The binder covers a surface made mostly of loops on a C2 domain-containing protein from an uncultured Caudovirales phage. One stretch is rich in acidic residues and threonines, with hydrophobic side chains nearby.

Target: MADVEKLHYKIGLSGTYWDKKPIYSILVNDQVKETRQIDTASDEVFFVEFDCEVLEGPCTLKIRLENKENPDTVTDDTTEEFVILKDMLLNIESVEIDEIDLGNLLFTAKFIGDDPSRPVLDKCKHLGWNGAWTLEFTSPFYIWLLENI

Starting antibody Fv: VH: EVQLLESGGGVVQPGGSLRLSCAASGFTLSDYEMNWVRQAPGRGLEWVSAIRDQNGRTYYADSVKGRFTISRDNSKNTLYLQMNSLRAEDTAVYYCAKMVFAGSGEYSLNAIDYWGQGTLVTVSS VL: DIVMTQSPLSLPVTPGEPASISCRSSQSLLNEDGKYNLDWYLQKPGQSPQLLIYLASKRASGVPDRFSGSGSGTDFTLKISRVEAEDVGVYYCMQSKRVRLTFGQGTRLEIK

Folding the sequences together gives this model.
């Protein structure tokens, strides 16, 4: 009745940065699977792979930016316009579950900042403040795919 | 919960001074551009002043420049507006307003996402 | 300064009918990200303004989907697909391309 499904995840990430490198976390059903500081060059894509068992029913995949601070964004203060000169971002490039590239299904995810004064963003793949990008899916995964294609 | 609570309004004669305060909670005030916006009775919204998040640079509407000073105290998480040489046309409800700081990589967001309740300043002889 | 011009300034509406409010800026509001720094606020009677729409077309959290924003360049529109009694108030457009924020004159929406 409460069946367990083992899923294979392959997540493509990159960090945009000019000084401090992003630290990210990946969580499945709120269990941390990886926390790491990016060691690739700015905007260079890398992949994280792991297996994770989930119980049948509602599931979440979360990707978090952990270490953004105010000075990691530099704005041009010589003008009266809002211009960003340098930034730190965590970029979600791709998500595969069981070798299926989720593609446009990633746009169902919501980005919720740790600071409650930040707006919740839909269709956000570039994380610019600390918080969680959350994709909701269900197990069995193939049923969820068929319902959302 | 994000809150902005203004205080310091009141009745004052022309040429007088007042200091408005805006106590912020639920976020770090210095991480965001903060504004004062006013509304004269029965009138529309008018921007008054801003202080930027990064360097604390200040900006003023021409109608208040030289008379008003925006400032903040980060240890108290509080924004201030010092108003000197007040005039009848300064009579208004004064709002503290928080900007959304752009930095998400997908959007340059500069909207006002939170407003205080306002504090009334009345300048009359 | 960027001048914001709203029309109409007064908008009586029968409940359940659509409403449309126009806003025009004296300069393009296109920012460096290819988006428009044009926002819409509602001030309900006796209340502070509240954000409805940002970046010309994005709904703020908790805003019903009967509200929509559109436009580009200098011409922007707020639409309410079916007006409800709770929508009464004054609607303002605002540009946030410059630090010197400027507002439209306001549109008073009333139920007739």
């Amino acid at each position: 009745m409460a069946d367990v499904e083992k899923l294979h995840y392959k997540i493509g990430l990159s960090g945009t940065y000019w000084d401090k490198k992003p630290i990210y976390s990946i969580l499945v059903n709120d269990q941390v699977k990886e926390t790491r500081q990016i060691d690739t060059a700015s905007d260079e894509v890398f992949f994280v792979e792991f297996d994770c068992e989930v119980l049948e029913g509602p599931c979440t995949l979360k990707i978090r930016l952990e270490n953004k601070e105010n000075p990691d964004t530099v704005t041009d203060d010589t003008t009266e316009e809002f211009v960003i000169l340098k930034d730190m971002l965590l970029n979600i490039e791709s998500v595969e579950i069981d070798e299926i590239d989720l593609g446009n299904l990633l746009f169902t995810a919501k980005f919720i900042g740790d600071d409650p004064s930040r707006p919740v963003l839909d269709k956000c793949k570039h994380l610019g403040w600390n918080g969680a990008w959350t994709l909701e899916f269900t197990s069995p995964f193939y049923i969820w795919l068929l319902e959302n294609i | 919960e994000v809150q902005l609570l203004e205080s310091g309004g009141g009745v004052v004669q022309p040429g007088g001074s007042l200091r408005l305060s805006c106590a912020a909670s639920g976020f770090t005030l210095s991480d965001y551009e903060m504004n004062w916006v006013r509304q004269a009775p029965g009138r529309g919204l008018e921007w008054v002043s801003a202080i930027r998040d990064q360097n604390g640079r200040t900006y003023y509407a021409d109608s208040v420049k030289g008379r008003f000073t925006i400032s903040r105290d980060n240890s108290k998480n509080t924004l201030y507006l010092q108003m000197n040489s007040l005039r009848a046309e300064d009579t208004a409800v004064y709002y503290c307003a928080k900007m959304v700081f752009a930095g998400s990589g997908e959007y340059s967001l500069n909207a006002i996402d939170y407003w205080g309740q306002g504090t009334l300043v009345t300048v009359s002889s | 300064d960027i001048v914001m011009t709203q029309s109409p300034l007064s908008l009586p509406v029968t409940p359940g009918e659509p409403a449309s409010i126009s806003c025009r800026s004296s300069q393009s509001l296109l920012n460096e990200d290819g988006k428009y720094n044009l926002d819409w606020y509602l001030q309900k009677p006796g209340q502070s303004p509240q954000l409805l729409i940002y970046l010309a077309s994005k709904r703020a959290s908790g805003v019903p989907d009967r509200f929509s924003g559109s436009g580009s360049g200098t011409d922007f529109t707020l639409k309410i697909s079916r007006v409800e009694a709770e929508d009464v108030g004054v609607y303002y457009c605002m540009q946030s391309k410059r630090v010197r924020l400027t507002f439209g004159q306001g549109t008073r929406l009333e139920i007739k």

Structures and changes in binding are all predictions, never measurements. Numbering is sequential along each chain. Binder residues are marked VH or VL, and all others are the target's. Each trial modifies the best design so far, called the parent sequence.

## Trial 1: VH 55

What does serine do in place of VH Asn55, which hydrogen-bonds to Asp77 from CDR-H2?

Result: The swap is predicted to be beneficial and enters the parent sequence. Serine keeps the bond and packs against Asp77, while VH Asp53 and VH Gln54 gain bonds to Asn70 and Thr75. The shorter side chain may let the loop settle closer.

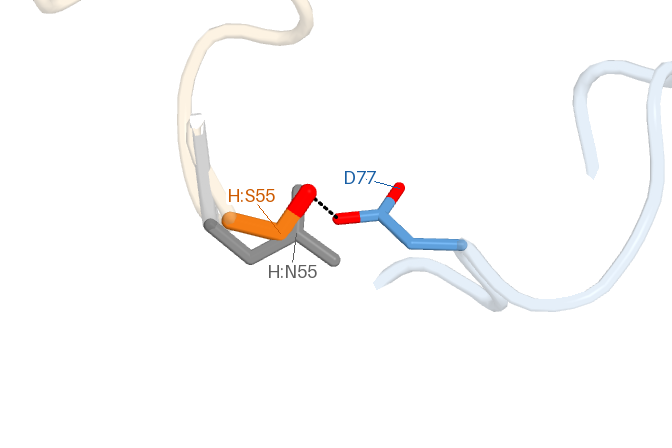
Serine (orange) in place of VH Asn55 (gray), beside target Asp77 (blue). Throughout, dashed lines are the polar contacts of just the one model drawn; the discussion ignores those that don't recur across predictions.

## Trial 2: VL 98

In CDR-L3, VL Arg98 touches Glu80 and forms a salt bridge with Glu81. What about lysine in its place?

Result: The predicted effect is neutral, so arginine stays. Lysine only packs against Glu81, suggesting the bridge matters little.

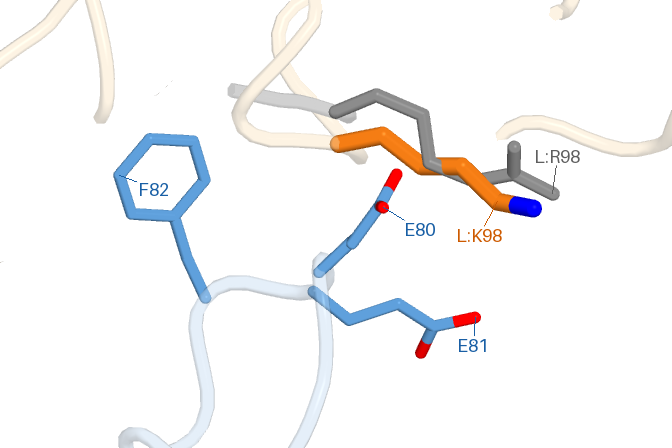
Lysine in place of VL Arg98, near Glu80, Glu81 and Phe82.

## Trial 3: VH 55

How does glycine fare in place of VH Ser55, which bonds to and packs against Asp77?

Result: It is predicted to be deleterious. Glycine makes no lasting contact, and VH Arg52 loses its salt bridge to Asp77. A polar side chain here probably helps organize the loop.

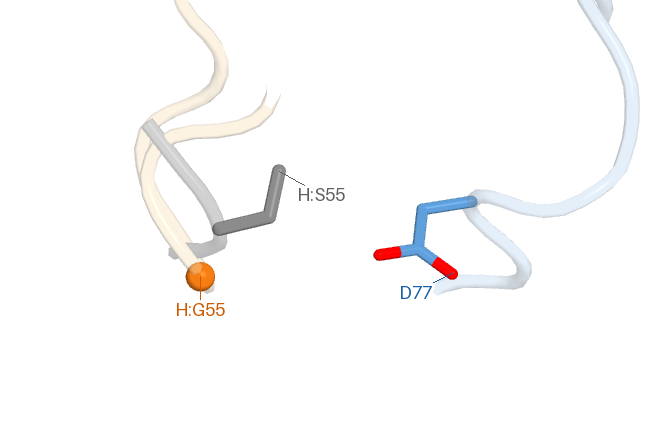
Glycine in place of VH Ser55, beside Asp77.

## Trial 4: VH 30, 54 and 101

What follows from tyrosine in place of VH Ser30, serine in place of VH Gln54 and glutamate in place of VH Phe101? The first grazes Asn70, the second bonds to Asn70, Thr73 and Thr75, and the third packs against Thr75, Phe82 and Ile84, its backbone bonding to Arg118.

Result: The set is predicted to be strongly deleterious, and no reliable binding arrangement emerges. Putting charge on a hydrophobic patch is a plausible cause, but no swap is isolated.

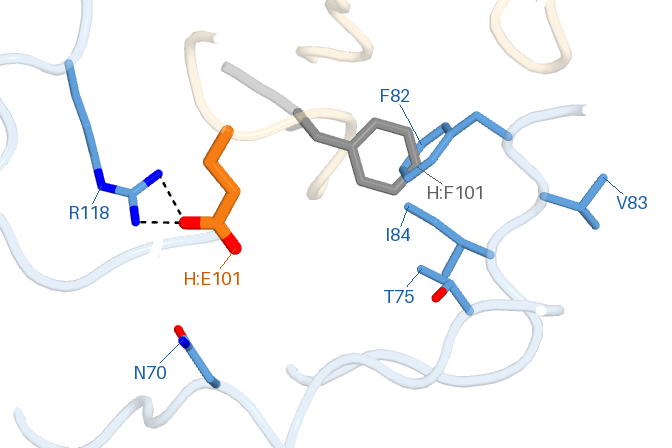
Glutamate in place of VH Phe101, near Thr75, Phe82, Ile84 and Arg118.

## Trial 5: VH 52

VH Arg52 forms a salt bridge with Asp77 and rests against Phe82. What happens with glutamine in its place?

Result: The prediction is strongly deleterious. Glutamine hardly reaches Asp77, and bonds from VH Asp53 and VH Ser55 disappear too. Arginine's charge and length seem to anchor CDR-H2.

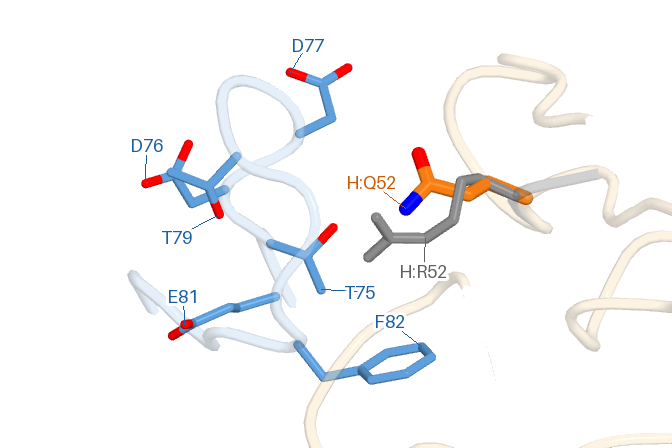
Glutamine in place of VH Arg52, near Asp77 and Phe82.

## Trial 6: VH 104

What does isoleucine do in place of VH Ser104, a CDR-H3 residue that brushes Asp87 and Leu89?

Result: Predicted to be beneficial, it joins the parent sequence. Isoleucine packs against Trp129, and burying that hydrophobic surface likely outweighs contacts lost with Ser117 and His126.

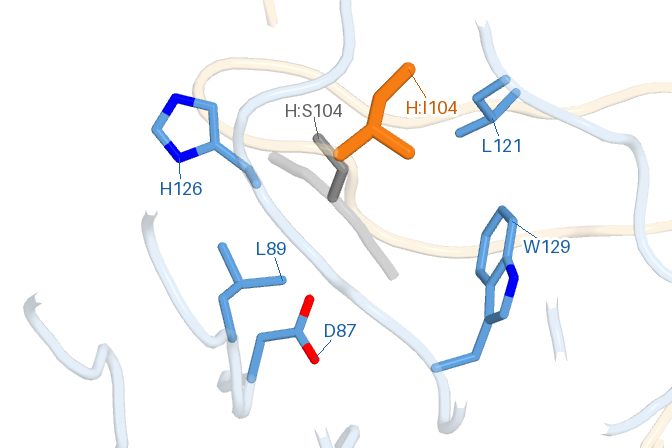
Isoleucine in place of VH Ser104, near Asp87, Leu89 and Trp129.

## Trial 7: VH 101, 103 and 109

How does CDR-H3 respond to histidine in place of VH Phe101, lysine in place of VH Gly103 and isoleucine in place of VH Leu109? The phenylalanine covers Thr75, Phe82, Val83 and Ile84, the glycine skims Ile84, Asp87, Leu89 and Gly128, and the leucine meets Pro119.

Result: Together they are predicted to be strongly deleterious. Histidine retains only Thr75 and Phe82, lysine engages Ile84 and Asp87, and isoleucine meets Trp129. Other contacts with Pro116 and Ser117 vanish, suggesting the binder shifts.

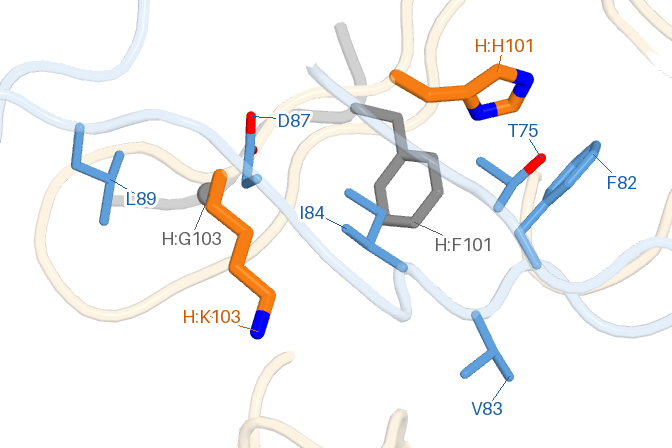
Histidine and lysine in place of VH Phe101 and VH Gly103, near Phe82, Ile84 and Asp87.

## Trial 8: VH 33, 54 and 103

What comes of threonine in place of VH Glu33, lysine in place of VH Gln54 and arginine in place of VH Gly103? The originals respectively touch Phe82, bond to the Asn70–Thr75 stretch and skim the Ile84 area.

Result: The combination is predicted to be neutral and is not kept. Threonine loses contact, lysine still bonds to Asn70 and Thr73, and arginine lies against Ile84 and Leu89. Gains and losses may cancel.

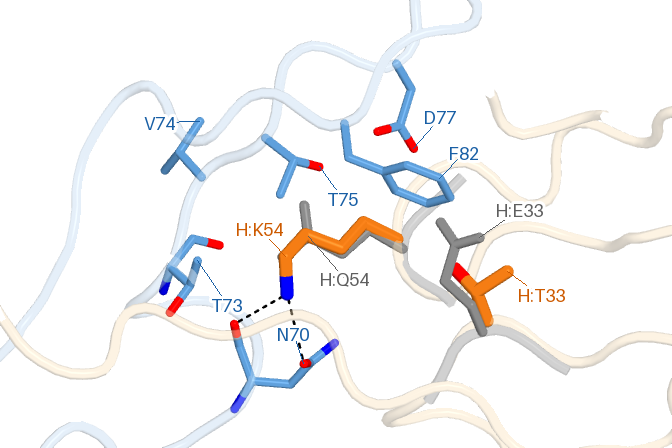
Lysine and threonine in place of VH Gln54 and VH Glu33, near Asn70, Thr73, Thr75 and Phe82.

## Trial 9: VH 103

What does arginine alone do in place of VH Gly103, with its faint contacts around Ile84 and Asp87?

Result: It is predicted to be neutral, and glycine stays. Arginine touches Asp87 without a salt bridge, while VH Val100 leaves Pro119, perhaps an even trade.

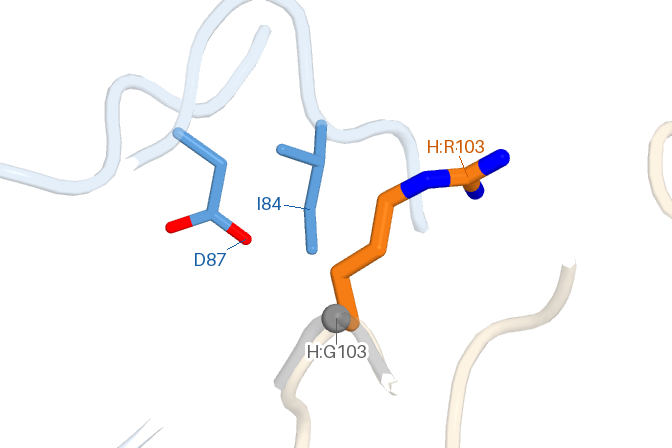
Arginine in place of VH Gly103, beside Ile84 and Asp87.

## Trial 10: VH 57

VH Arg57 hydrogen-bonds to the backbone of Asp77. What changes with lysine in its place?

Result: The prediction is neutral, leaving the parent sequence as is. Lysine makes the same bond, so either donor apparently serves.

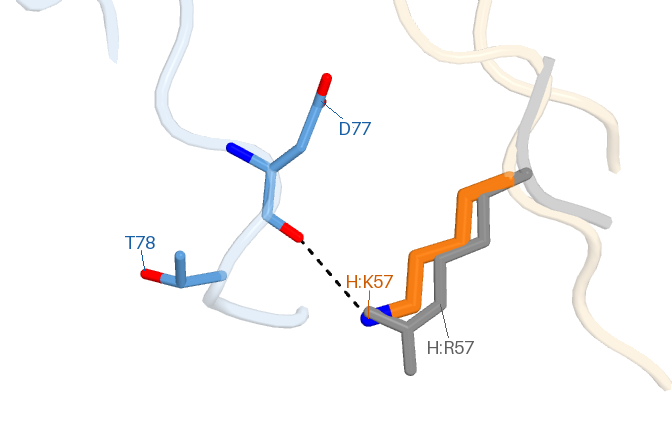
Lysine in place of VH Arg57, beside Asp77 and Thr78.

## Trial 11: VL 96

How does glycine fare in place of VL Ser96, which only grazes Phe82?

Result: This swap is predicted to be strongly deleterious. Glycine grazes Phe82 too, so the contacts offer no explanation. Added flexibility in CDR-L3 is one possibility.

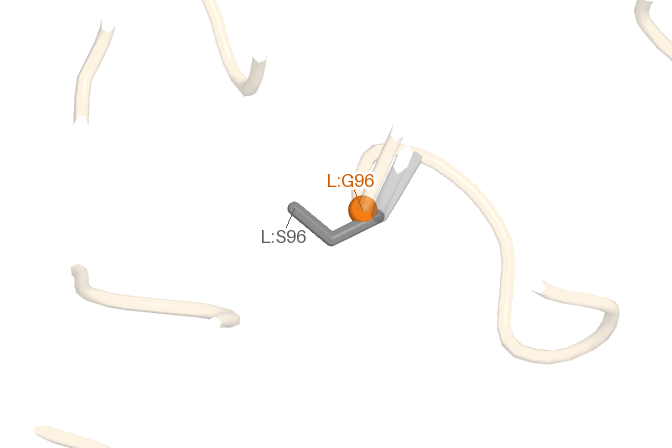
Glycine in place of VL Ser96, with no target residue close enough to draw.

## Trial 12: VH 32

In CDR-H1, VH Tyr32 packs against and bonds to Asp115 and Arg118. What about isoleucine in its place?

Result: The predicted effect is deleterious. Isoleucine finds no stable contact, probably lacking tyrosine's reach and hydroxyl, and the VH Arg52 salt bridge is lost.

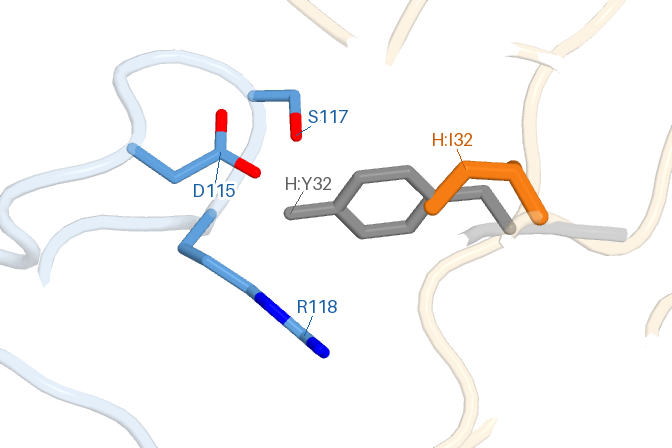
Isoleucine in place of VH Tyr32, near Asp115, Ser117 and Arg118.

## Trial 13: VH 33 and 109, VL 61

What follows from threonine in place of VH Glu33, methionine in place of VH Leu109 and arginine in place of VL Ser61? The originals touch Phe82, Pro119 and Val120, respectively.

Result: The trio is predicted to be deleterious. Methionine keeps Pro119, but threonine loses contact and arginine merely brushes Pro119. The VH Arg52 bridge breaks again, which may contribute.

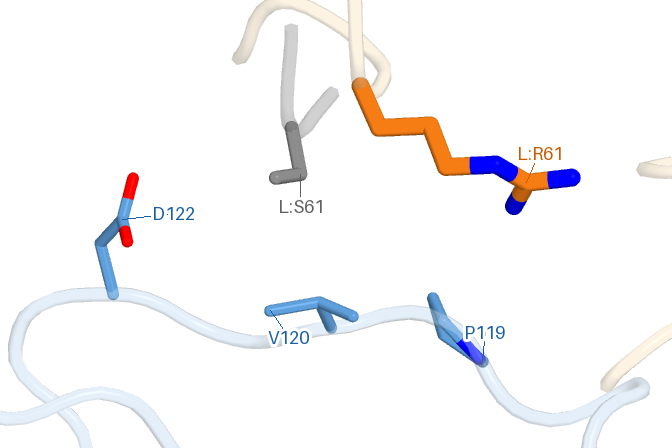
Arginine in place of VL Ser61, near Pro119, Val120 and Asp122.

## Trial 14: VH 104, VL 32 and 98

What comes of leucine in place of VH Ile104, aspartate in place of VL Glu32 and isoleucine in place of VL Arg98? The first packs against Trp129, the second has no lasting contact, and the third pairs with Glu81.

Result: They are predicted to be neutral overall and are dropped. Leucine meets Leu121 and Trp129, and isoleucine rests on Glu80 and Glu81. The added packing may offset the lost bridge and aspartate's like charge near Glu81.

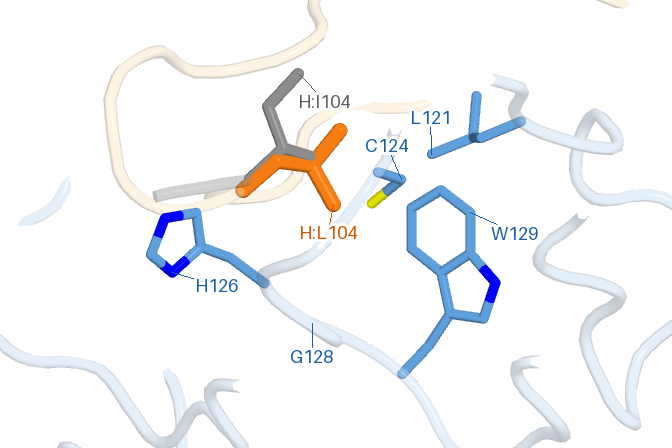
Leucine in place of VH Ile104, near Leu121 and Trp129.

## Trial 15: VH 54, 57 and 113

What happens with lysine in place of both VH Gln54 and VH Arg57, and asparagine in place of VH Asp113? The glutamine bonds to the Asn70–Thr75 stretch, the arginine bonds to Asp77's backbone, and the aspartate skims Ser117, Arg118 and Pro119.

Result: The set is predicted to be beneficial and is kept. VH Lys54 bonds to Asn70 and packs against Thr73 and Thr75, while VH Lys57 retains only faint contact. VH Asn113 bonds to Ser117's backbone, plausibly through an amide donor that aspartate lacks, though its contribution is not isolated.

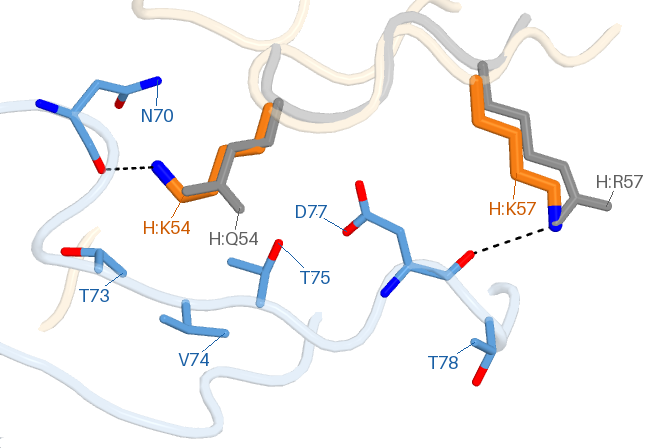
Lysines in place of VH Gln54 and VH Arg57, near Asn70, Thr73, Thr75 and Asp77.

## What this target wants

The best design carries VH Lys54, Ser55, Lys57, Ile104 and Asn113. It is predicted to bind far better than the start, with a confidently modelled interface.

Final sequence: VH: EVQLLESGGGVVQPGGSLRLSCAASGFTLSDYEMNWVRQAPGRGLEWVSAIRDKSGKTYYADSVKGRFTISRDNSKNTLYLQMNSLRAEDTAVYYCAKMVFAGIGEYSLNAINYWGQGTLVTVSS VL: DIVMTQSPLSLPVTPGEPASISCRSSQSLLNEDGKYNLDWYLQKPGQSPQLLIYLASKRASGVPDRFSGSGSGTDFTLKISRVEAEDVGVYYCMQSKRVRLTFGQGTRLEIK

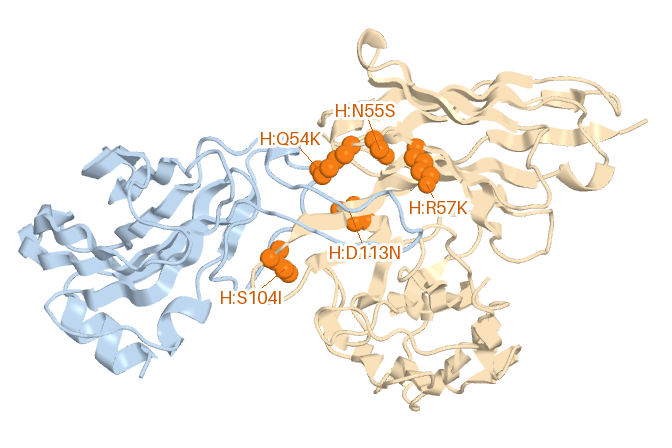
The final complex, with the target pale blue, the binder pale orange and changed side chains as orange spheres.

The predictions favor arginine at VH 52 and a small hydrogen-bonding residue at VH 55, both engaging Asp77. They favor tyrosine at VH 32 for Asp115 and Arg118, and an aliphatic side chain at VH 104 against Trp129. Phenylalanine at VH 101, covering Phe82 to Ile84, looks worth keeping, although it changes only alongside other swaps. Lysine at VH 54 and asparagine at VH 113 have support only as part of a set.

VH 57, VH 103 and VL 98 appear more tolerant. The predictions argue against removing the charge at VH 52, putting polar residues at VH 101, or using glycine at VH 55 or VL 96, even though VL 96 hardly meets the target.